Scientist: The target is a TNase-like domain-containing protein from Pseudomonadota, possibly just one domain of it. The site is a helical stretch and its neighbouring loops.

Target: MRKILATLLLFLASWCQAEIIHGVVIAVVDGDTITVLDAAHVQHRIRLAGIDAPEKRQAYGQRSKQSLSELVFNHAVEVHTYKRDRYGREIGKVLHNGQDVNLEQIRRGMAWFYRQYERELTKEDRMLYDASEASARLDRVGLWRDELPAPPWEFRHLKQ

Starting minibinder: MKKIFKRIKKAFEIIKDLAKRYKDDPQPAQVIFEIFAKRLKTFLKKAAKSGGGSKNEKKVVKTFKKYLRKYFPDNPELLKELLKFVEKEEKKLK

What does the site offer?

Colleague: The target's Met127, Ala131, Ala134 and Leu138 form a nonpolar strip among charged residues, including Arg115, Asp130 and Asp139. Every structure and outcome here is computed rather than measured.

Scientist: The first round is R21Y. The binder's Arg21, in helix 1, forms a salt bridge with the target's Asp130 and lies against the like-charged Arg115. How does the mutation alter recognition?

Colleague: Predicted recognition is essentially unchanged, so the starting design remains the current lead. Tyrosine rests against Arg115 and hydrogen-bonds to the target's Glu118, which may offset the lost bridge.

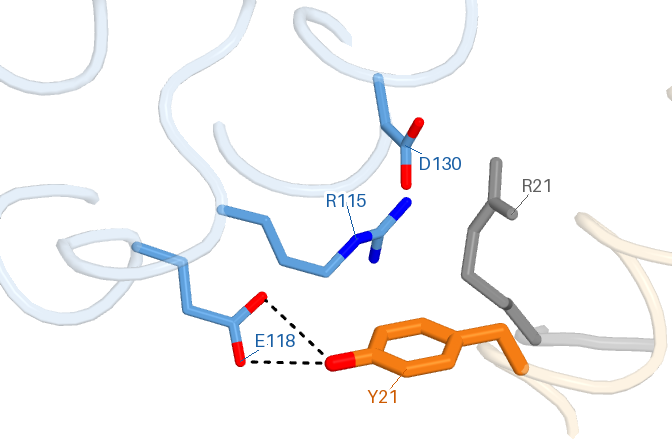
R21Y with target Arg115, Glu118 and Asp130, showing the old side chain in gray, the new in orange and target residues in blue. Dashes in these pictures mark polar contacts in a single prediction; some don't hold up in repeat predictions, and the text doesn't count them.

Scientist: The binder's Leu18, also in helix 1, sits against the target's Asp130 and Ala131. Should I expect better or worse binding if I order L18V?

Colleague: Worse; predicted binding drops. Valine touches Met127 and Ala131 but leaves Asp130, and the binder's Lys38 loses its bridge to Asp139. The shorter side chain probably fills this space less well.

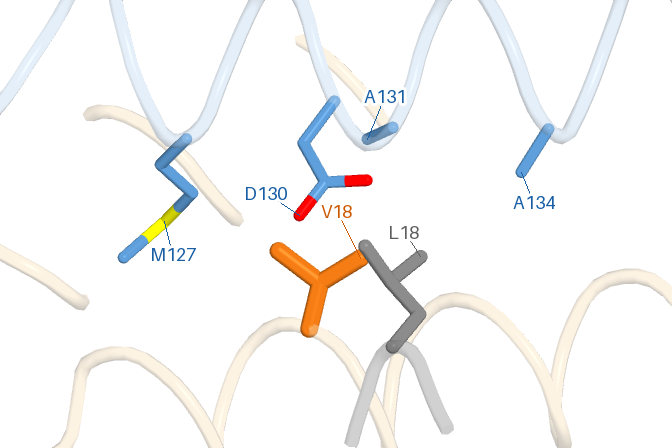
L18V with target Met127, Asp130, Ala131 and Ala134.

Scientist: Evaluate the effect on affinity of R21L, which replaces the arginine bridging to Asp130.

Colleague: Computed affinity decreases. Leucine only grazes Arg115 and Asp130, apparently giving up the bridge with nothing in exchange.

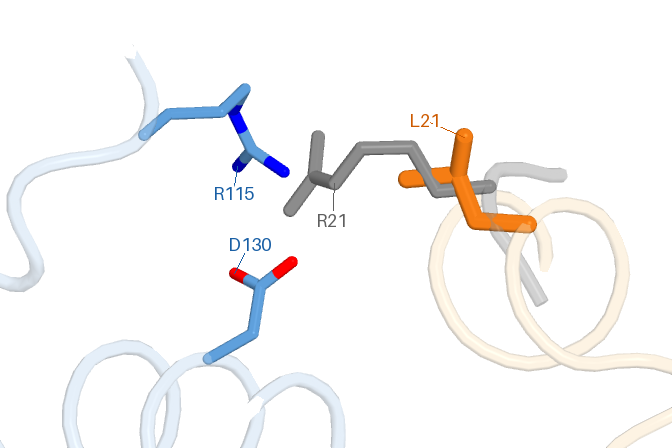
R21L with target Arg115 and Asp130.

Scientist: The binder's Lys6, in helix 1, has no lasting contact with the target. Will the target be bound less tightly after K6E?

Colleague: No, about equally tightly in the prediction. Glutamate makes no lasting contact either, which may be why reversing the charge matters little.

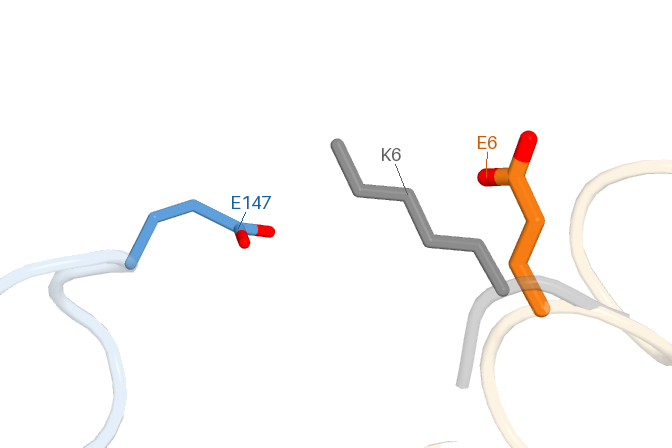
K6E with target Glu147.

Scientist: The binder's Lys38, in helix 2, pairs with the target's Asp139. Does K38Y strengthen or weaken the complex?

Colleague: Neither, as modelled. Tyrosine merely brushes the target's Ser135, but the binder's Lys46 now bridges to Asp139 and its Lys10 meets Leu138, perhaps compensating.

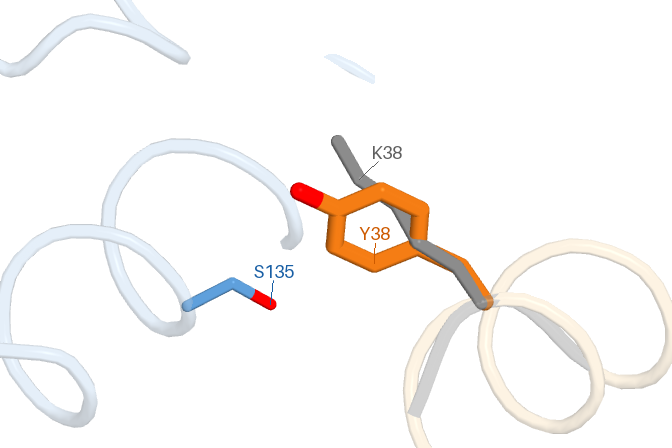
K38Y with target Ser135, the old binder laid onto the new pose.

Scientist: Characterise the outcome of L18W, in place of the leucine against Asp130 and Ala131.

Colleague: Predicted binding is impaired. Tryptophan keeps both contacts, reaches Met127 and hydrogen-bonds to its backbone. Those contacts don't explain the loss, though the bulky ring may fit awkwardly.

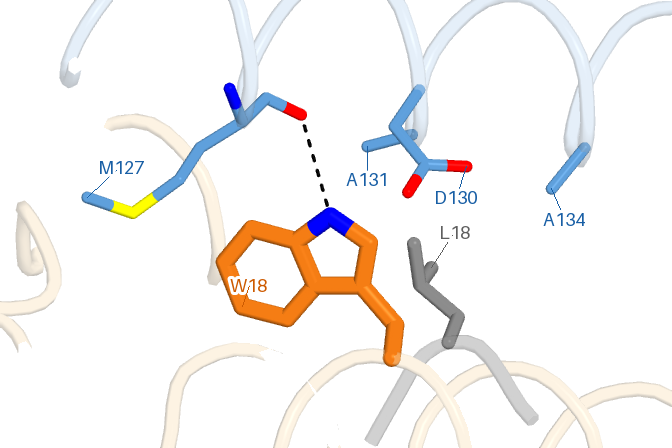
L18W with target Met127, Asp130, Ala131 and Ala134.

Scientist: How does L18D, at that same spot beside Asp130 and Ala131, alter recognition?

Colleague: Predicted recognition worsens sharply, and the binder has no reliable placement. Plausibly, aspartate removes nonpolar contact while bringing a negative charge next to Asp130.

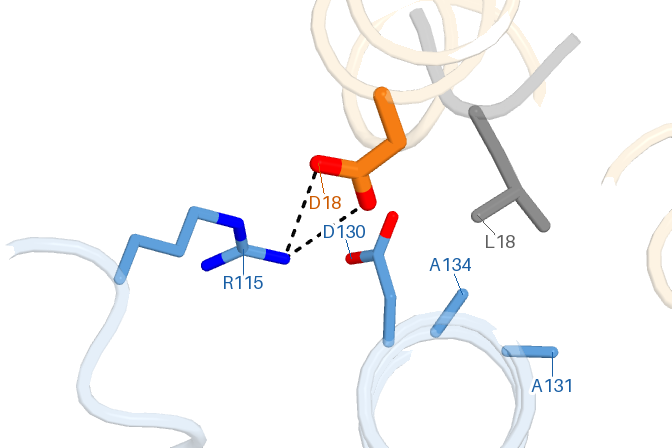
L18D with target Arg115, Asp130, Ala131 and Ala134.

Scientist: L18N puts a neutral amide there instead. Would it be a better or worse order than the current lead?

Colleague: Far worse in predicted binding, with the docking again uncertain. Charge repulsion therefore seems an incomplete explanation; burying a small polar group is probably costly too.

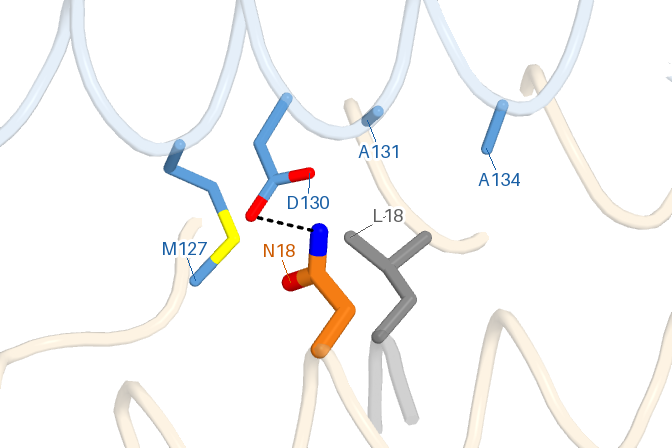
L18N with target Met127, Asp130, Ala131 and Ala134.

Scientist: The binder's Arg39, in helix 2, touches the target's Leu138, hydrogen-bonds to its backbone and bridges to Asp139. What does R39Q do to affinity?

Colleague: Predicted affinity increases, and this becomes the current lead. Glutamine keeps the Leu138 contact but loses the bridge and the backbone bond. The contacts don't account for the gain, though with Lys38 already serving Asp139, a second positive charge may be dispensable.

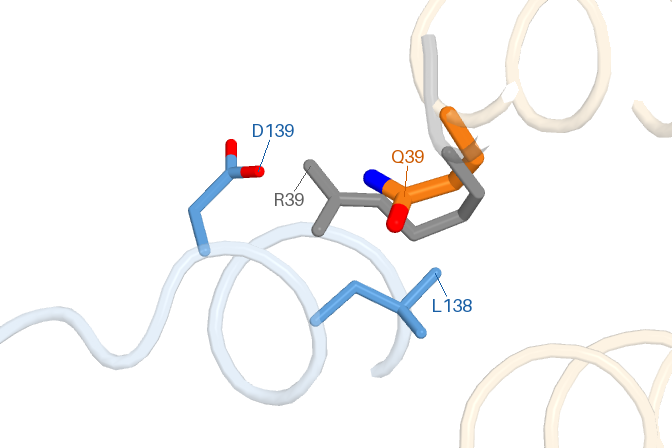
R39Q with target Leu138 and Asp139.

Scientist: With Gln39 in place, Lys38 still pairs with Asp139. Will the target be bound less tightly after K38Y now?

Colleague: Yes, less tightly, the prediction says. The binder shifts, tyrosine meets the target's Arg107, and the binder's Arg21 and Gln39 lose their packing against Arg115 and Leu138. Earlier, Arg39 was available to pair with Asp139, so losing both charges may be what hurts.

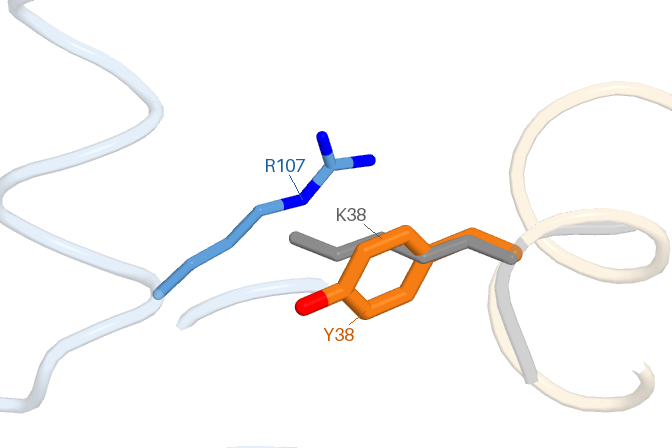
K38Y with target Arg107, the old binder laid onto the new pose.

Scientist: Does L18E, replacing the leucine on Asp130 and Ala131, strengthen or weaken the complex?

Colleague: It greatly weakens the modelled complex, leaving no trustworthy arrangement. Despite its longer reach, glutamate presumably shares aspartate's difficulty beside an acidic residue and a nonpolar strip.

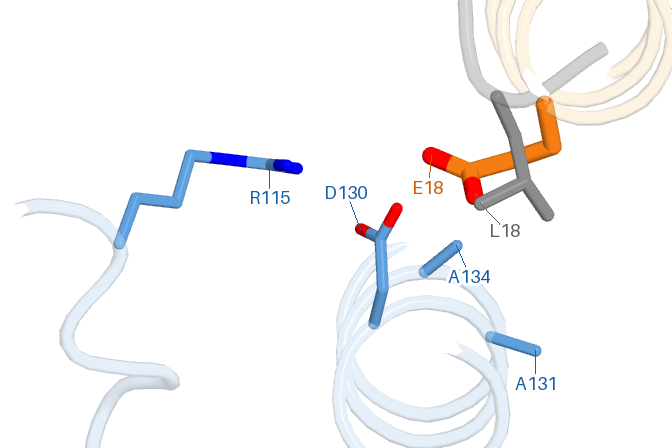
L18E with target Arg115, Asp130, Ala131 and Ala134.

Scientist: And how would you characterise L18H, against those same target residues?

Colleague: Predicted binding is severely impaired, and the binder's position is unresolved. Histidine's polar ring seems a poor substitute for leucine's hydrocarbon.

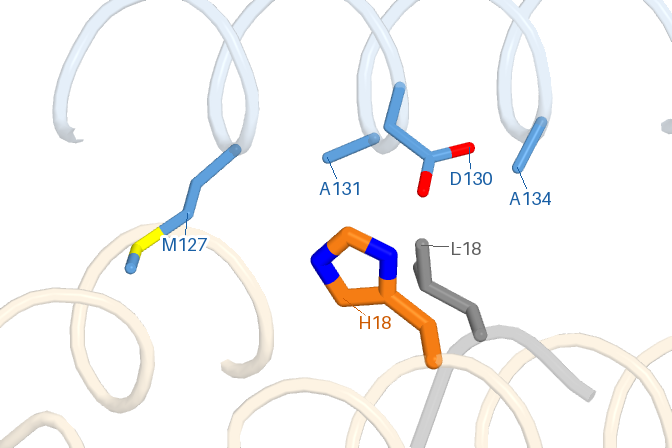
L18H with target Met127, Asp130, Ala131 and Ala134.

Scientist: Back to Arg21, which lies against Arg115 and bridges to Asp130. How does R21Q alter recognition?

Colleague: Recognition is predicted to worsen greatly. Glutamine hardly reaches either residue. Like leucine, it seems to lose the bridge without gaining the alternative contacts that tyrosine finds.

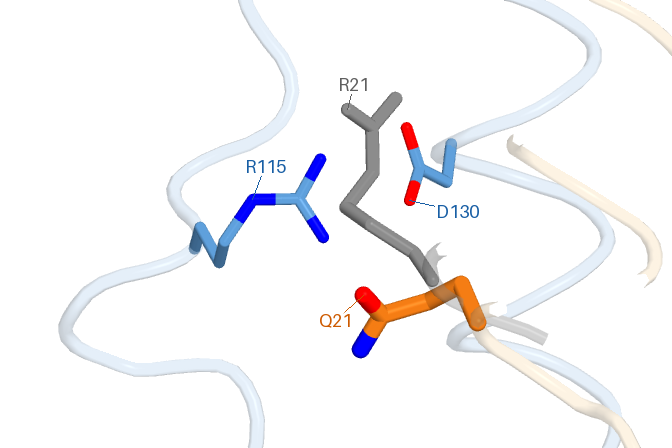
R21Q with target Arg115 and Asp130.

Scientist: The binder's Ala11, in helix 1, only skims the target's Leu138. If I order A11N, should I expect better or worse binding?

Colleague: Better; predicted binding improves, and A11N joins R39Q in the current lead. Asparagine rests against Leu138, as does the binder's Ile15 now, while its Arg7 and Lys10 gain salt bridges to the target's Glu147. The larger side chain may seat this end of the helix more snugly.

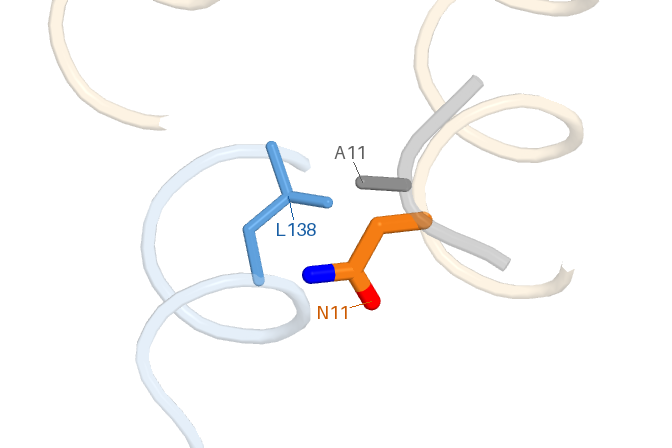
A11N with target Leu138.

Scientist: Evaluate K38F, which replaces the lysine paired with Asp139.

Colleague: Computed affinity decreases steeply. The binder moves, phenylalanine lands against Arg107, and the binder's Arg7 loses its contacts with the target's Arg140 and Glu147. This again suggests that Lys38 anchors the pose once Arg39 is gone.

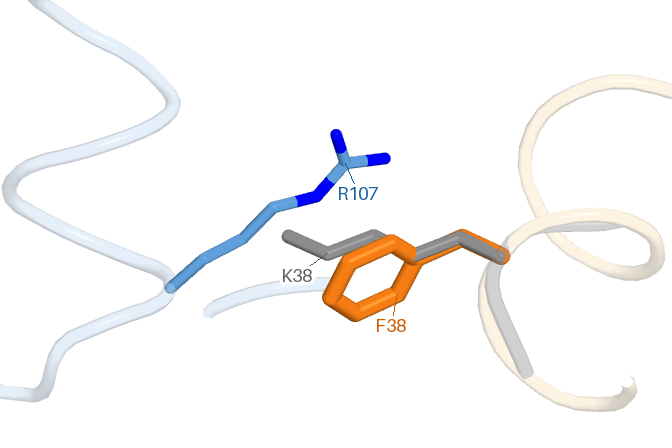
K38F with target Arg107, the old binder laid onto the new pose.

Scientist: The binder's Lys59, in helix 3, makes no persistent target contact. Will the target be bound less tightly after K59E?

Colleague: No, predicted binding is about as tight. Glutamate also stays clear of the target, so the charge here probably has little influence.

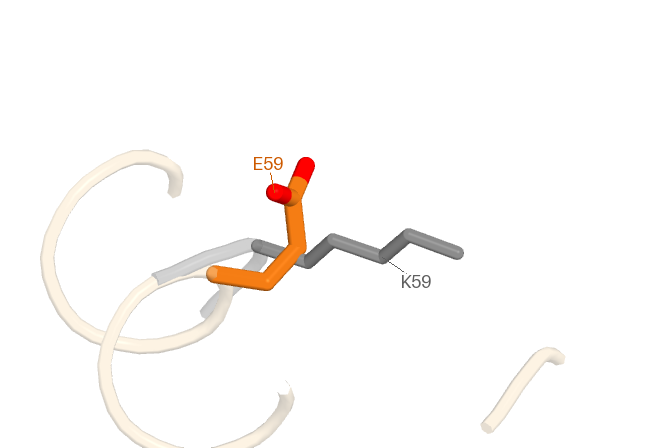
K59E, with no target residue close enough to be drawn.

Scientist: The binder's Pro28, in helix 2, now leans on the target's Met127. Does P28G strengthen or weaken the complex?

Colleague: It strengthens the modelled complex and is carried into the current lead. Glycine scarcely touches Met127, but the binder's Asp25 now contacts that residue and its Ile35 reaches Ala131. Removing the rigid ring may let these neighbours settle closer.

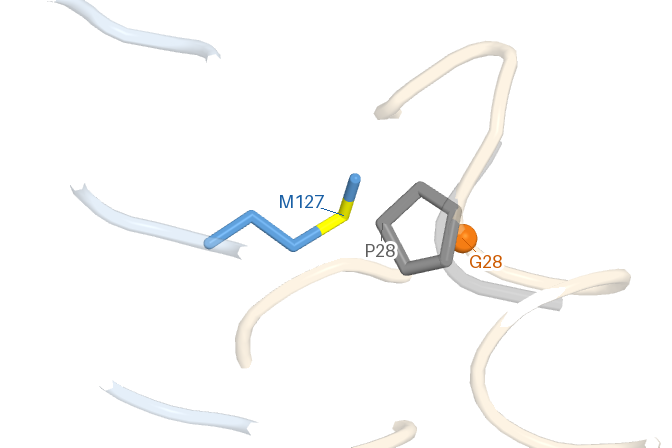
P28G with target Met127.

Scientist: Characterise the outcome of L18Y, with Leu18 still against Asp130 and Ala131.

Colleague: Predicted binding is impaired. Tyrosine keeps those contacts and hydrogen-bonds to the backbone of Met127, but the binder's Val31 and Ile35 lose touch with Met127 and Ala131. The ring may prop helix 2 away from the target.

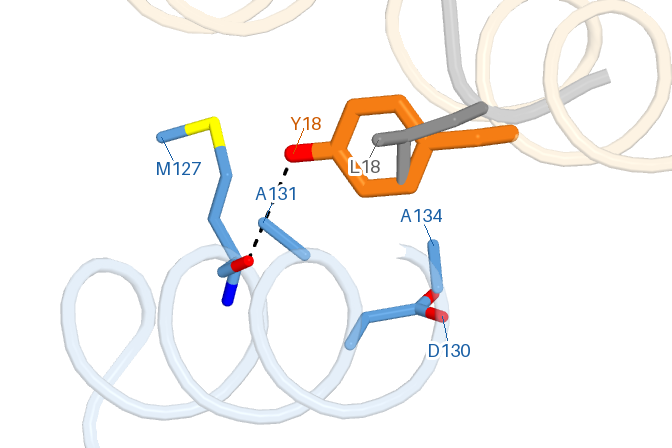
L18Y with target Met127, Asp130, Ala131 and Ala134.

Scientist: Which design comes out best overall?

Colleague: The one carrying A11N+P28G+R39Q. It is predicted to bind far better than the start, with a confidently modelled interface.

Final design: MKKIFKRIKKNFEIIKDLAKRYKDDPQGAQVIFEIFAKQLKTFLKKAAKSGGGSKNEKKVVKTFKKYLRKYFPDNPELLKELLKFVEKEEKKLK

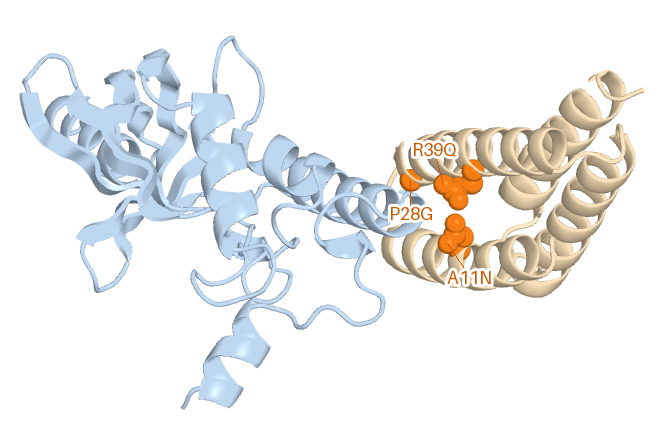
The whole final complex, with the target pale blue, the binder pale orange and side chains that differ from the start as orange spheres.

Scientist: So what does this target want from a binder?

Colleague: The predictions favor close coverage of its nonpolar strip. Binder position 18 prefers leucine over Asp130 and Ala131: valine and the large aromatics do worse, and the acids, asparagine and histidine far worse. Asn11 helps at Leu138, alongside Ile14 and Ile15. Tyr22, Val31 and Ile35 cover Met127 and Ala131, although those isoleucines, Tyr22 and Val31 are untested individually. Glycine is preferred to proline at position 28.

Around the strip, the predictions favor the binder's Arg21 pairing with Asp130 and Lys38 with Asp139, while Arg7 and Lys10 reach Glu147. Position 39 does better with neutral glutamine, which touches Leu138 and, in the final model, hydrogen-bonds to Asp139. Tyrosine is tolerated at 21, as is glutamate at 6 or 59. Avoid leucine or glutamine at 21, and aromatic replacements for Lys38 once position 39 is neutral.